# Mutational analysis of a minibinder against a Rubinisphaera response regulator receiver

Target, a response regulator receiver from Rubinisphaera: MISSPRNDAMMSNDEPTPPPTLQSNPDAPPGLLVCDDFFFSTRIVDTARALGRKMLLVSNADAIRERMLQRASPLLIIDLNCGRDLLAAVPALRAEFPELHMLAFGSHVETELLKLARQAGCQVMPRSQFTTELATVLEQRLPAQ

Starting minibinder, 63 residues: SRYQRRRLRAFFRAHPELTEELFERMMRKIERQKPSQEDFERMMRKAAEAESPRAYFLEVLAR

In silico complex, binder last:
């Protein structure tokens, strides 16, 4: 039986499809982070980088809107230790950016604050749970660069 | 923690450009934010790898 290399090469798409790659794709959107704890924000940013993702620090709703208008982000993470004033803006941000996933984390003893964040429309986690699930959240919510 | 203070002090002694004022500001931040030992050591590695440890700690203090 004569195997035609040219025909097999043209039809040899039986190689496993290489995974989709966004290597060197500067258009992959970053996540947005509200956190004024240097150490924890550095852990979050570095964890994203190690996964081939990018997180940008923002400090208020105006900065969030500016970033969203420049390039829509799929993920906003709020540290409730510094971002409780931002909760008042969350319902408006949800209406403005309906595809933006908003996740808030805080101290497990701040039960009223966690409740307020949930009522505003955030997914809410205690900080210990967020720490444990950080890599999974970033992988599920952010595209690779 | 007392270990973190000693470790930061030893680093500052090895880098003459790092002032006592900067040390005290860094210790106030550490006492306020209470980093885990892992996060503290991450900061110390980044400081050791930085072209300018002074510029690095000023950036830490700005955040």
């Amino acid at each position: 039986m004569i195997s035609s290399p040219r025909n097999d090469a043209m039809m040899s798409n039986d190689e496993p499809t290489p995974p989709p790659t966004l290597q060197s794709n500067p258009d992959a959107p970053p996540g947005l982070l509200v956190c004024d704890d240097f150490f924890f924000s550095t852990r979050i940013v570095d964890t994203a980088r190690a996964l081939g993702r990018k997180m940008l620090l923002v400090s208020n709703a105006d900065a969030i809107r500016e970033r969203m208008l420049q390039r829509a982000s799929p993920l906003l993470i709020i540290d409730l230790n510094c971002g409780r004033d931002l909760l008042a803006a969350v319902p408006a941000l949800r209406a403005e950016f309906p595809e933006l996933h908003m996740l808030a984390f805080g101290s497990h003893v701040e039960t009223e604050l966690l409740k307020l964040a949930r009522q505003a429309g955030c997914q809410v986690m205690p900080r210990s749970q967020f720490t444990t699930e950080l890599a999974t959240v970033l992988e599920q919510r952010l595209p690779a660069q | 923690s007392r270990y973190q203070r000693r470790r930061l002090r030893a680093f500052f002694r090895a880098h003459p450009e790092l002032t006592e004022e900067l040390f005290e500001r860094m210790m106030r931040k550490i006492e306020r934010q209470k980093p885990s030992q892992e996060d503290f050591e991450r900061m110390m590695r980044k400081a050791a790898e930085a072209e300018s440890p002074r510029a690095y700690f000023l950036e830490v203090l700005a955040r």

The target site comprised a loop (C35, D36 and D37), the helix following it (F38 to R43, and D46) and strand residue L57. It thus offered aromatic rings flanked by charged side chains and backbone groups. The starting binder faced this surface with its second, third and fourth helices and adjoining loops.

All binding changes described here were a model's assessment of predicted interfaces, so structures and outcomes alike were computed rather than measured. Each mutant was made from, and compared with, the best design so far, termed the template.

## 1. Q33->K, D39->Y and M43->Y

Once Q33->K, D39->Y and M43->Y were introduced, the predicted interaction weakened sharply. In the template, binder Q33 in helix 2 hydrogen-bonded to the backbone of target D36 and F38. In binder helix 3, D39 formed a salt bridge with target R43, and M43 lay against target F39. The mutant could not be placed reliably, and the loss could not be assigned to any one mutation.

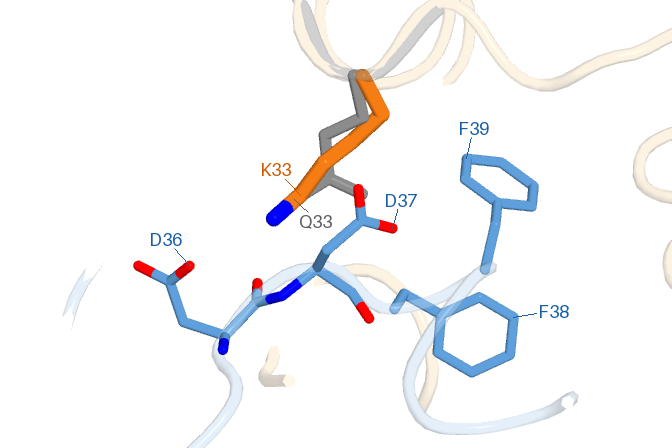
Q33->K overlaid on the template's pose near target D36, D37, F38 and F39, with the old side chain gray, the new one orange and target residues blue. These views use one predicted model apiece and draw its polar contacts as dashes; the discussion ignores those that don't recur across predictions.

## 2. R63->Q

The R63->Q mutant was predicted to bind about as well as the template. At the binder's C-terminus, glutamine preserved arginine's contact with target F38 and hydrogen bond to target S41, and added a hydrogen bond to the backbone of target C35. Binder D39 also gained contact with target F39. These additions brought no evident advantage, and the template was retained.

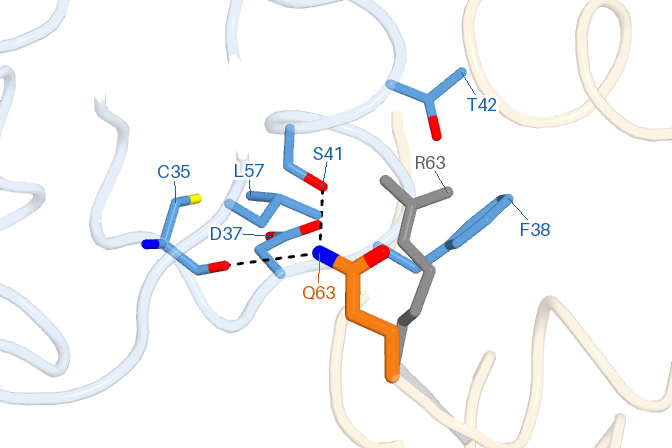
R63->Q beside target C35, F38 and S41.

## 3. Q33->N

The verdict on Q33->N was greatly reduced predicted binding. Binder Q33 had rested against target D37 and F39 while bonding to the neighbouring backbone. Asparagine carries the same amide on a side chain one methylene shorter, so it may have lacked the reach, although no dependable pose was available to show this.

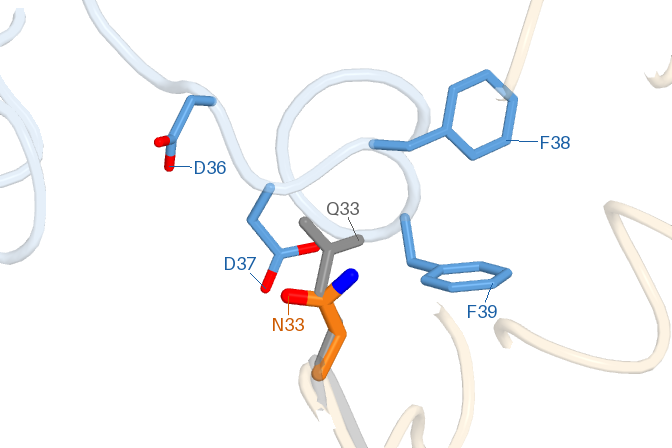
Q33->N overlaid on the template's pose, with target D36, D37, F38 and F39.

## 4. D39->E

For D39->E, predicted affinity worsened markedly. Binder D39 had lain against target R43 in a salt bridge, whereas the mutant had no convincing placement. Since glutamate preserves the charge, the result suggested that side-chain length mattered here too.

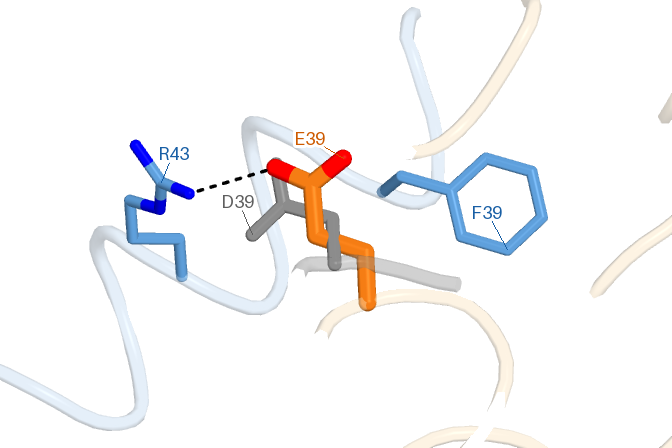
D39->E beside target F39 and R43.

## 5. I30->V, R42->K and R63->Q

With I30->V, R42->K and R63->Q in place, the modelled interaction remained about as strong. In binder helix 2, the smaller V30 still reached target F39. In helix 3, binder R42 had sat near the like charge of target R43, whereas K42 formed a salt bridge with target D46. Binder Q63 maintained the contacts with target F38 and S41. The apparently better charge pairing yielded no net gain in this combination, which was not adopted.

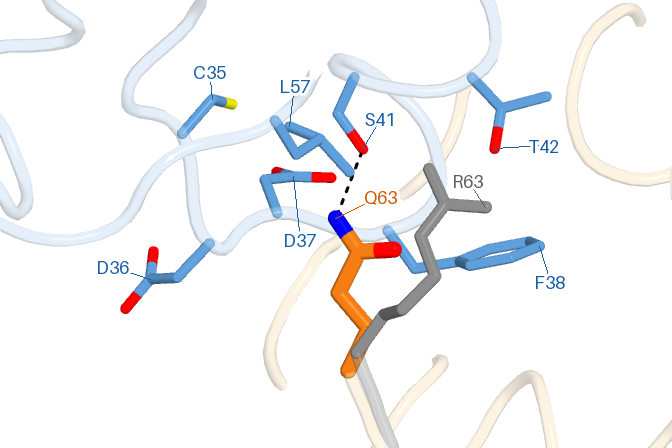
R63->Q in the triple mutant, near target C35, F38 and S41.

## 6. R42->M

The R42->M mutant was expected to bind about equally well. Methionine removed the positive charge near target R43 and settled against target T42. Binder position 42 therefore seemed tolerant, with little to gain from relieving that repulsion. The starting design remained the template.

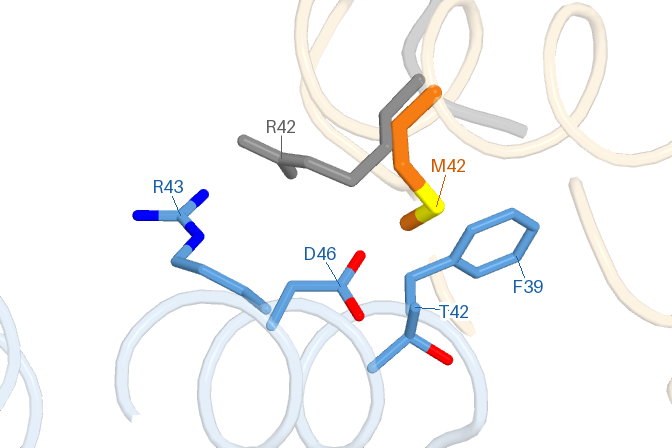
R42->M among target F39, T42, R43 and D46.

## 7. K46->Y

The computed verdict on K46->Y was improved binding. Binder K46, in helix 3, had touched target T42 and formed a salt bridge with target D46, but also lay near the positive target R49. Tyrosine replaced these interactions with a hydrogen bond to target D46. A neutral donor plausibly suited this spot because it could engage the carboxylate without repelling the arginine. This mutant became the template.

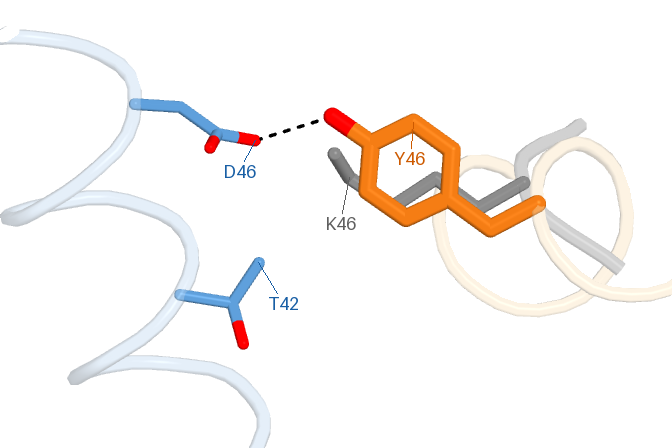
K46->Y beside target T42 and D46.

## 8. D39->R

With D39->R, predicted affinity fell steeply. Binder D39 had contacted target F39 and paired with target R43, and no reliable pose survived its replacement. Charge reversal probably set arginine against arginine, though the earlier glutamate result suggested that extra length alone could be damaging.

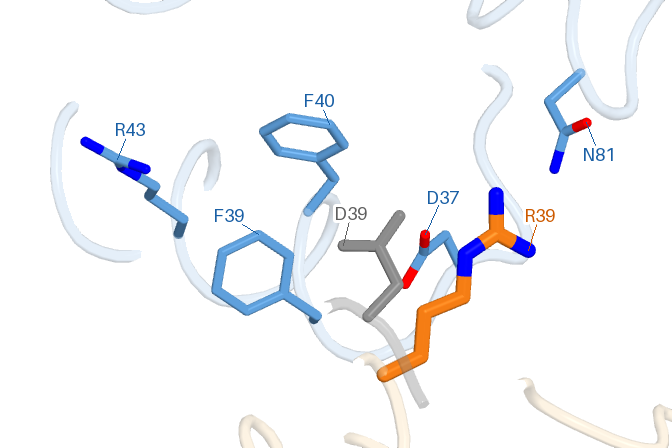
D39->R near target D37, F39, F40 and R43.

## 9. P35->V, D39->M and R63->L

Once P35->V, D39->M and R63->L were introduced, the modelled interaction became far weaker. In the template, binder loop residue P35 met target F39, binder D39 paired with target R43, and binder R63 touched target F38. The mutant's placement was uncertain. Loss of the aspartate was a plausible cause, given the single mutants at that position, but the other mutations may have contributed.

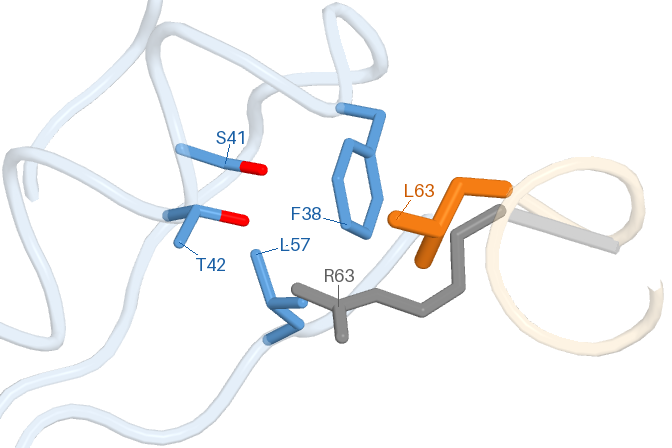
R63->L overlaid on the template's pose, with target F38, S41, T42 and L57.

## 10. M43->F, Y56->F and R63->Q

The mutant carrying M43->F, Y56->F and R63->Q was predicted to bind better. Binder M43 had contacted target F39, whereas F43 reached target F38 as well. In binder helix 4, Y56 had only grazed target F38, while F56 packed against it. Binder Q63 kept its predecessor's contact with that ring, touched target D36, and hydrogen-bonded to target S41 and the backbone of target C35. Elsewhere, binder Y46 gained contact with target T42, and binder K29 lost contact with target F38.

Fuller enclosure of the target's phenylalanines was a reasonable explanation, particularly as R63->Q alone had been neutral earlier, but the contributions were not separated. All three mutations entered the template.

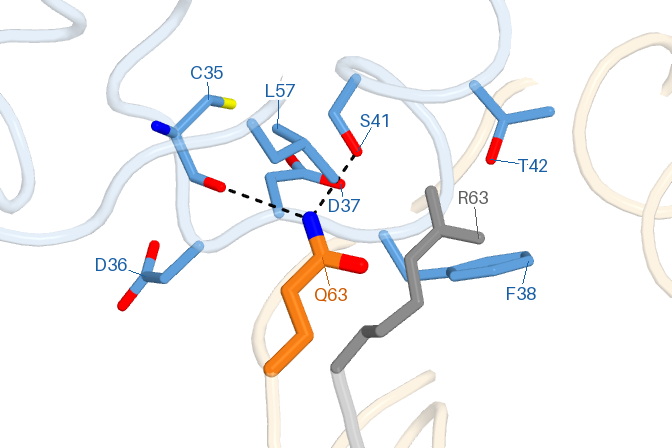
R63->Q with target C35, D36, F38 and S41.

## 11. Q33->N

The verdict on Q33->N in this template was again a large loss of predicted binding. This time a pose was obtained, in which binder N33 still touched target D37 and F39 but lacked glutamine's hydrogen bonds to the backbone of target D36 and F38. This supported the inference that the amide needed glutamine's reach.

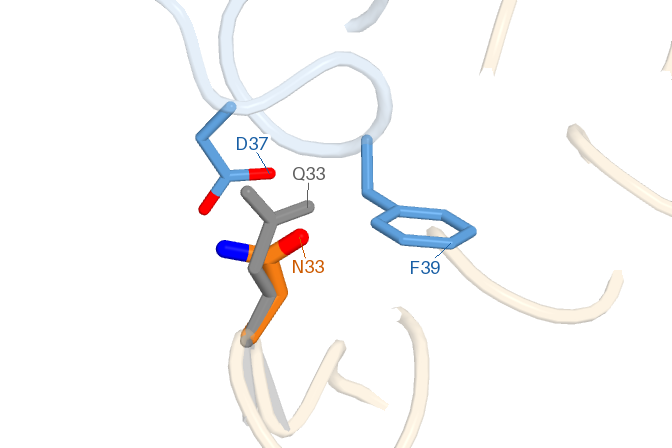
Q33->N near target D37 and F39, with the template overlaid on the mutant's pose.

## 12. V60->N

For V60->N, computed affinity dropped substantially. Binder V60, in helix 4, had provided a nonpolar surface for target F38, and the mutant could not be positioned with confidence. A polar amide was probably a poor partner for the ring, since burying it would sacrifice hydrogen bonds to water.

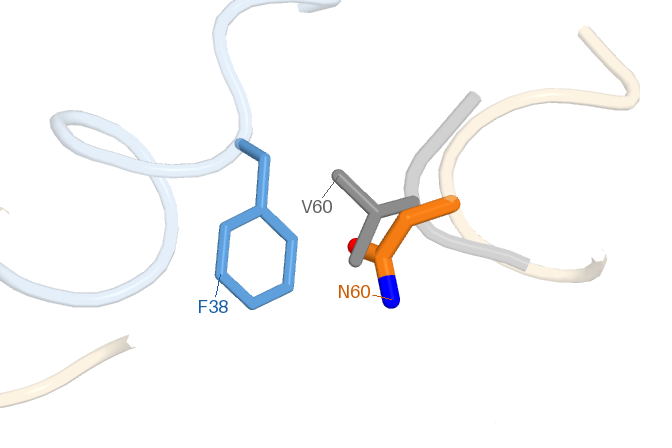
V60->N overlaid on the template's pose beside target F38.

## 13. R42->N, Y46->F and V60->L

After R42->N, Y46->F and V60->L were introduced, the predicted interaction weakened severely. In the template, target D46 received a salt bridge from binder R42 and a hydrogen bond from binder Y46. The mutations removed the charge and the hydroxyl responsible, and enlarged the side chain facing target F38. Lost polar contacts or crowding could each have been at fault, but no trustworthy pose distinguished them.

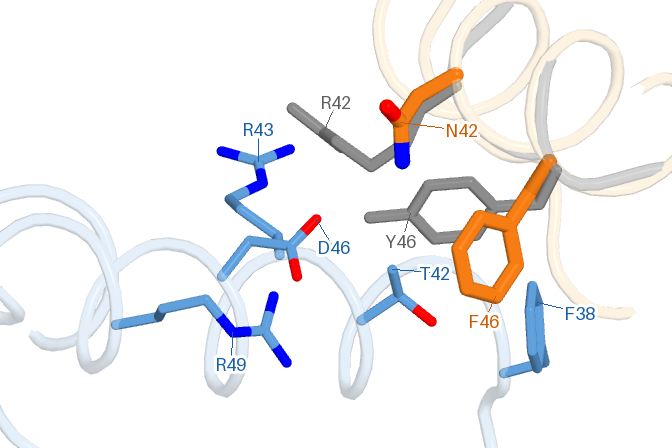
Y46->F and R42->N overlaid on the template's pose, near target T42, R43, D46 and R49.

## 14. P35->T

The P35->T mutant was predicted to bind far worse. Binder P35 had rested on target F39 from the loop between helices 2 and 3, and the mutant gave no well-defined complex. Proline may have supplied both a nonpolar contact and a backbone restraint that threonine could not reproduce.

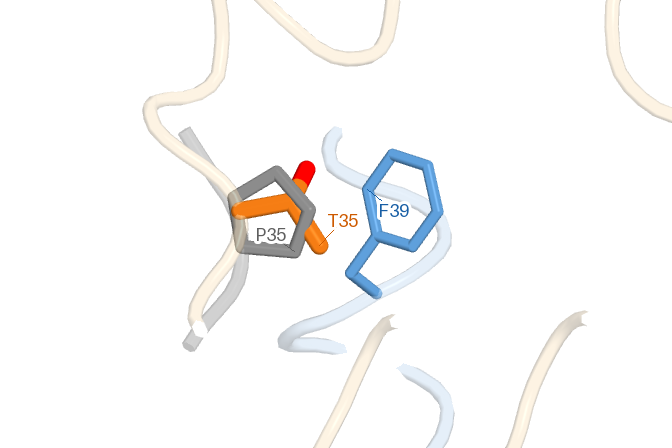
P35->T overlaid on the template's pose beside target F39.

## 15. P35->R

The verdict on P35->R was much poorer predicted binding. Proline's contact with target F39 again gave way to an uncertain pose. Repulsion from target R43 was conceivable, but neutral threonine had also fared badly, making loss of proline the simpler explanation. The template remained mutant 10.

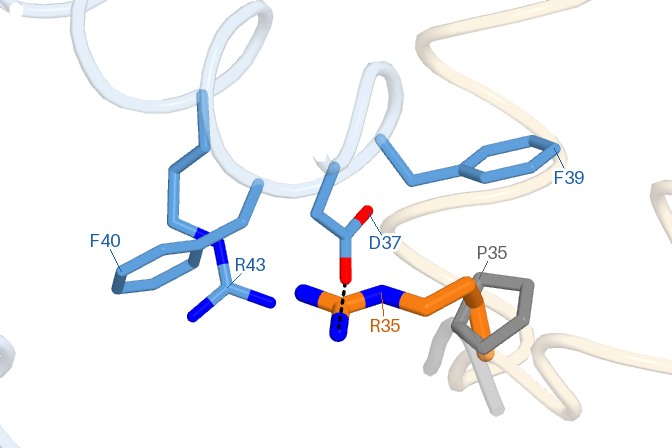
P35->R near target D37, F39, F40 and R43.

## 16. S36->D

With S36->D, predicted affinity improved. Binder loop residue S36 made only marginal contact with target R43 in the template, whereas aspartate formed a salt bridge with it. The new carboxylate probably complemented binder D39 in balancing that arginine's charge. The mutation was kept.

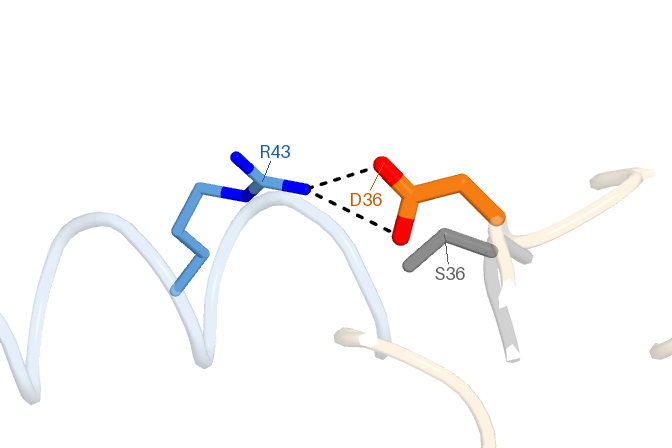
S36->D beside target R43.

## The final design and the target's preferences

Mutant 16 was the best design overall, combining S36->D, M43->F, K46->Y, Y56->F and R63->Q. It was predicted to bind far better than the starting design, and its interface was modelled with confidence.

Final sequence: SRYQRRRLRAFFRAHPELTEELFERMMRKIERQKPDQEDFERFMRYAAEAESPRAFFLEVLAQ

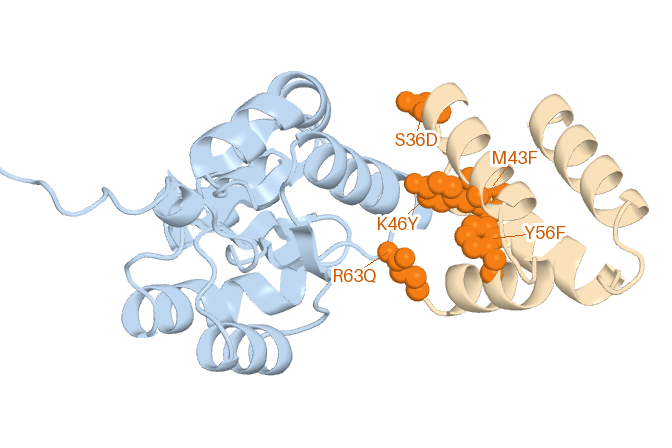
The final complex, with the target pale blue, the binder pale orange and side chains differing from the start shown as orange spheres.

The predictions favored a nonpolar enclosure for target F38 and F39, supplied by binder I30, P35, F43, F56 and V60. Around it, they favored glutamine at binder position 33 to reach the target backbone, and aspartates at 36 and 39 to pair with target R43, which binder E38 also engaged in the final model. Target D46 was better served by a neutral hydrogen-bond donor, tyrosine, than by lysine at binder position 46. Binder positions 30, 42 and 63 tolerated some substitution, at least in the starting design.

In the binder, the predictions argued against shortening Q33, lengthening D39 or reversing its charge, replacing P35, and placing a polar amide at position 60. At positions 33 and 39, even conservative mutations were costly, so this target appeared to require matching side-chain length as well as chemistry.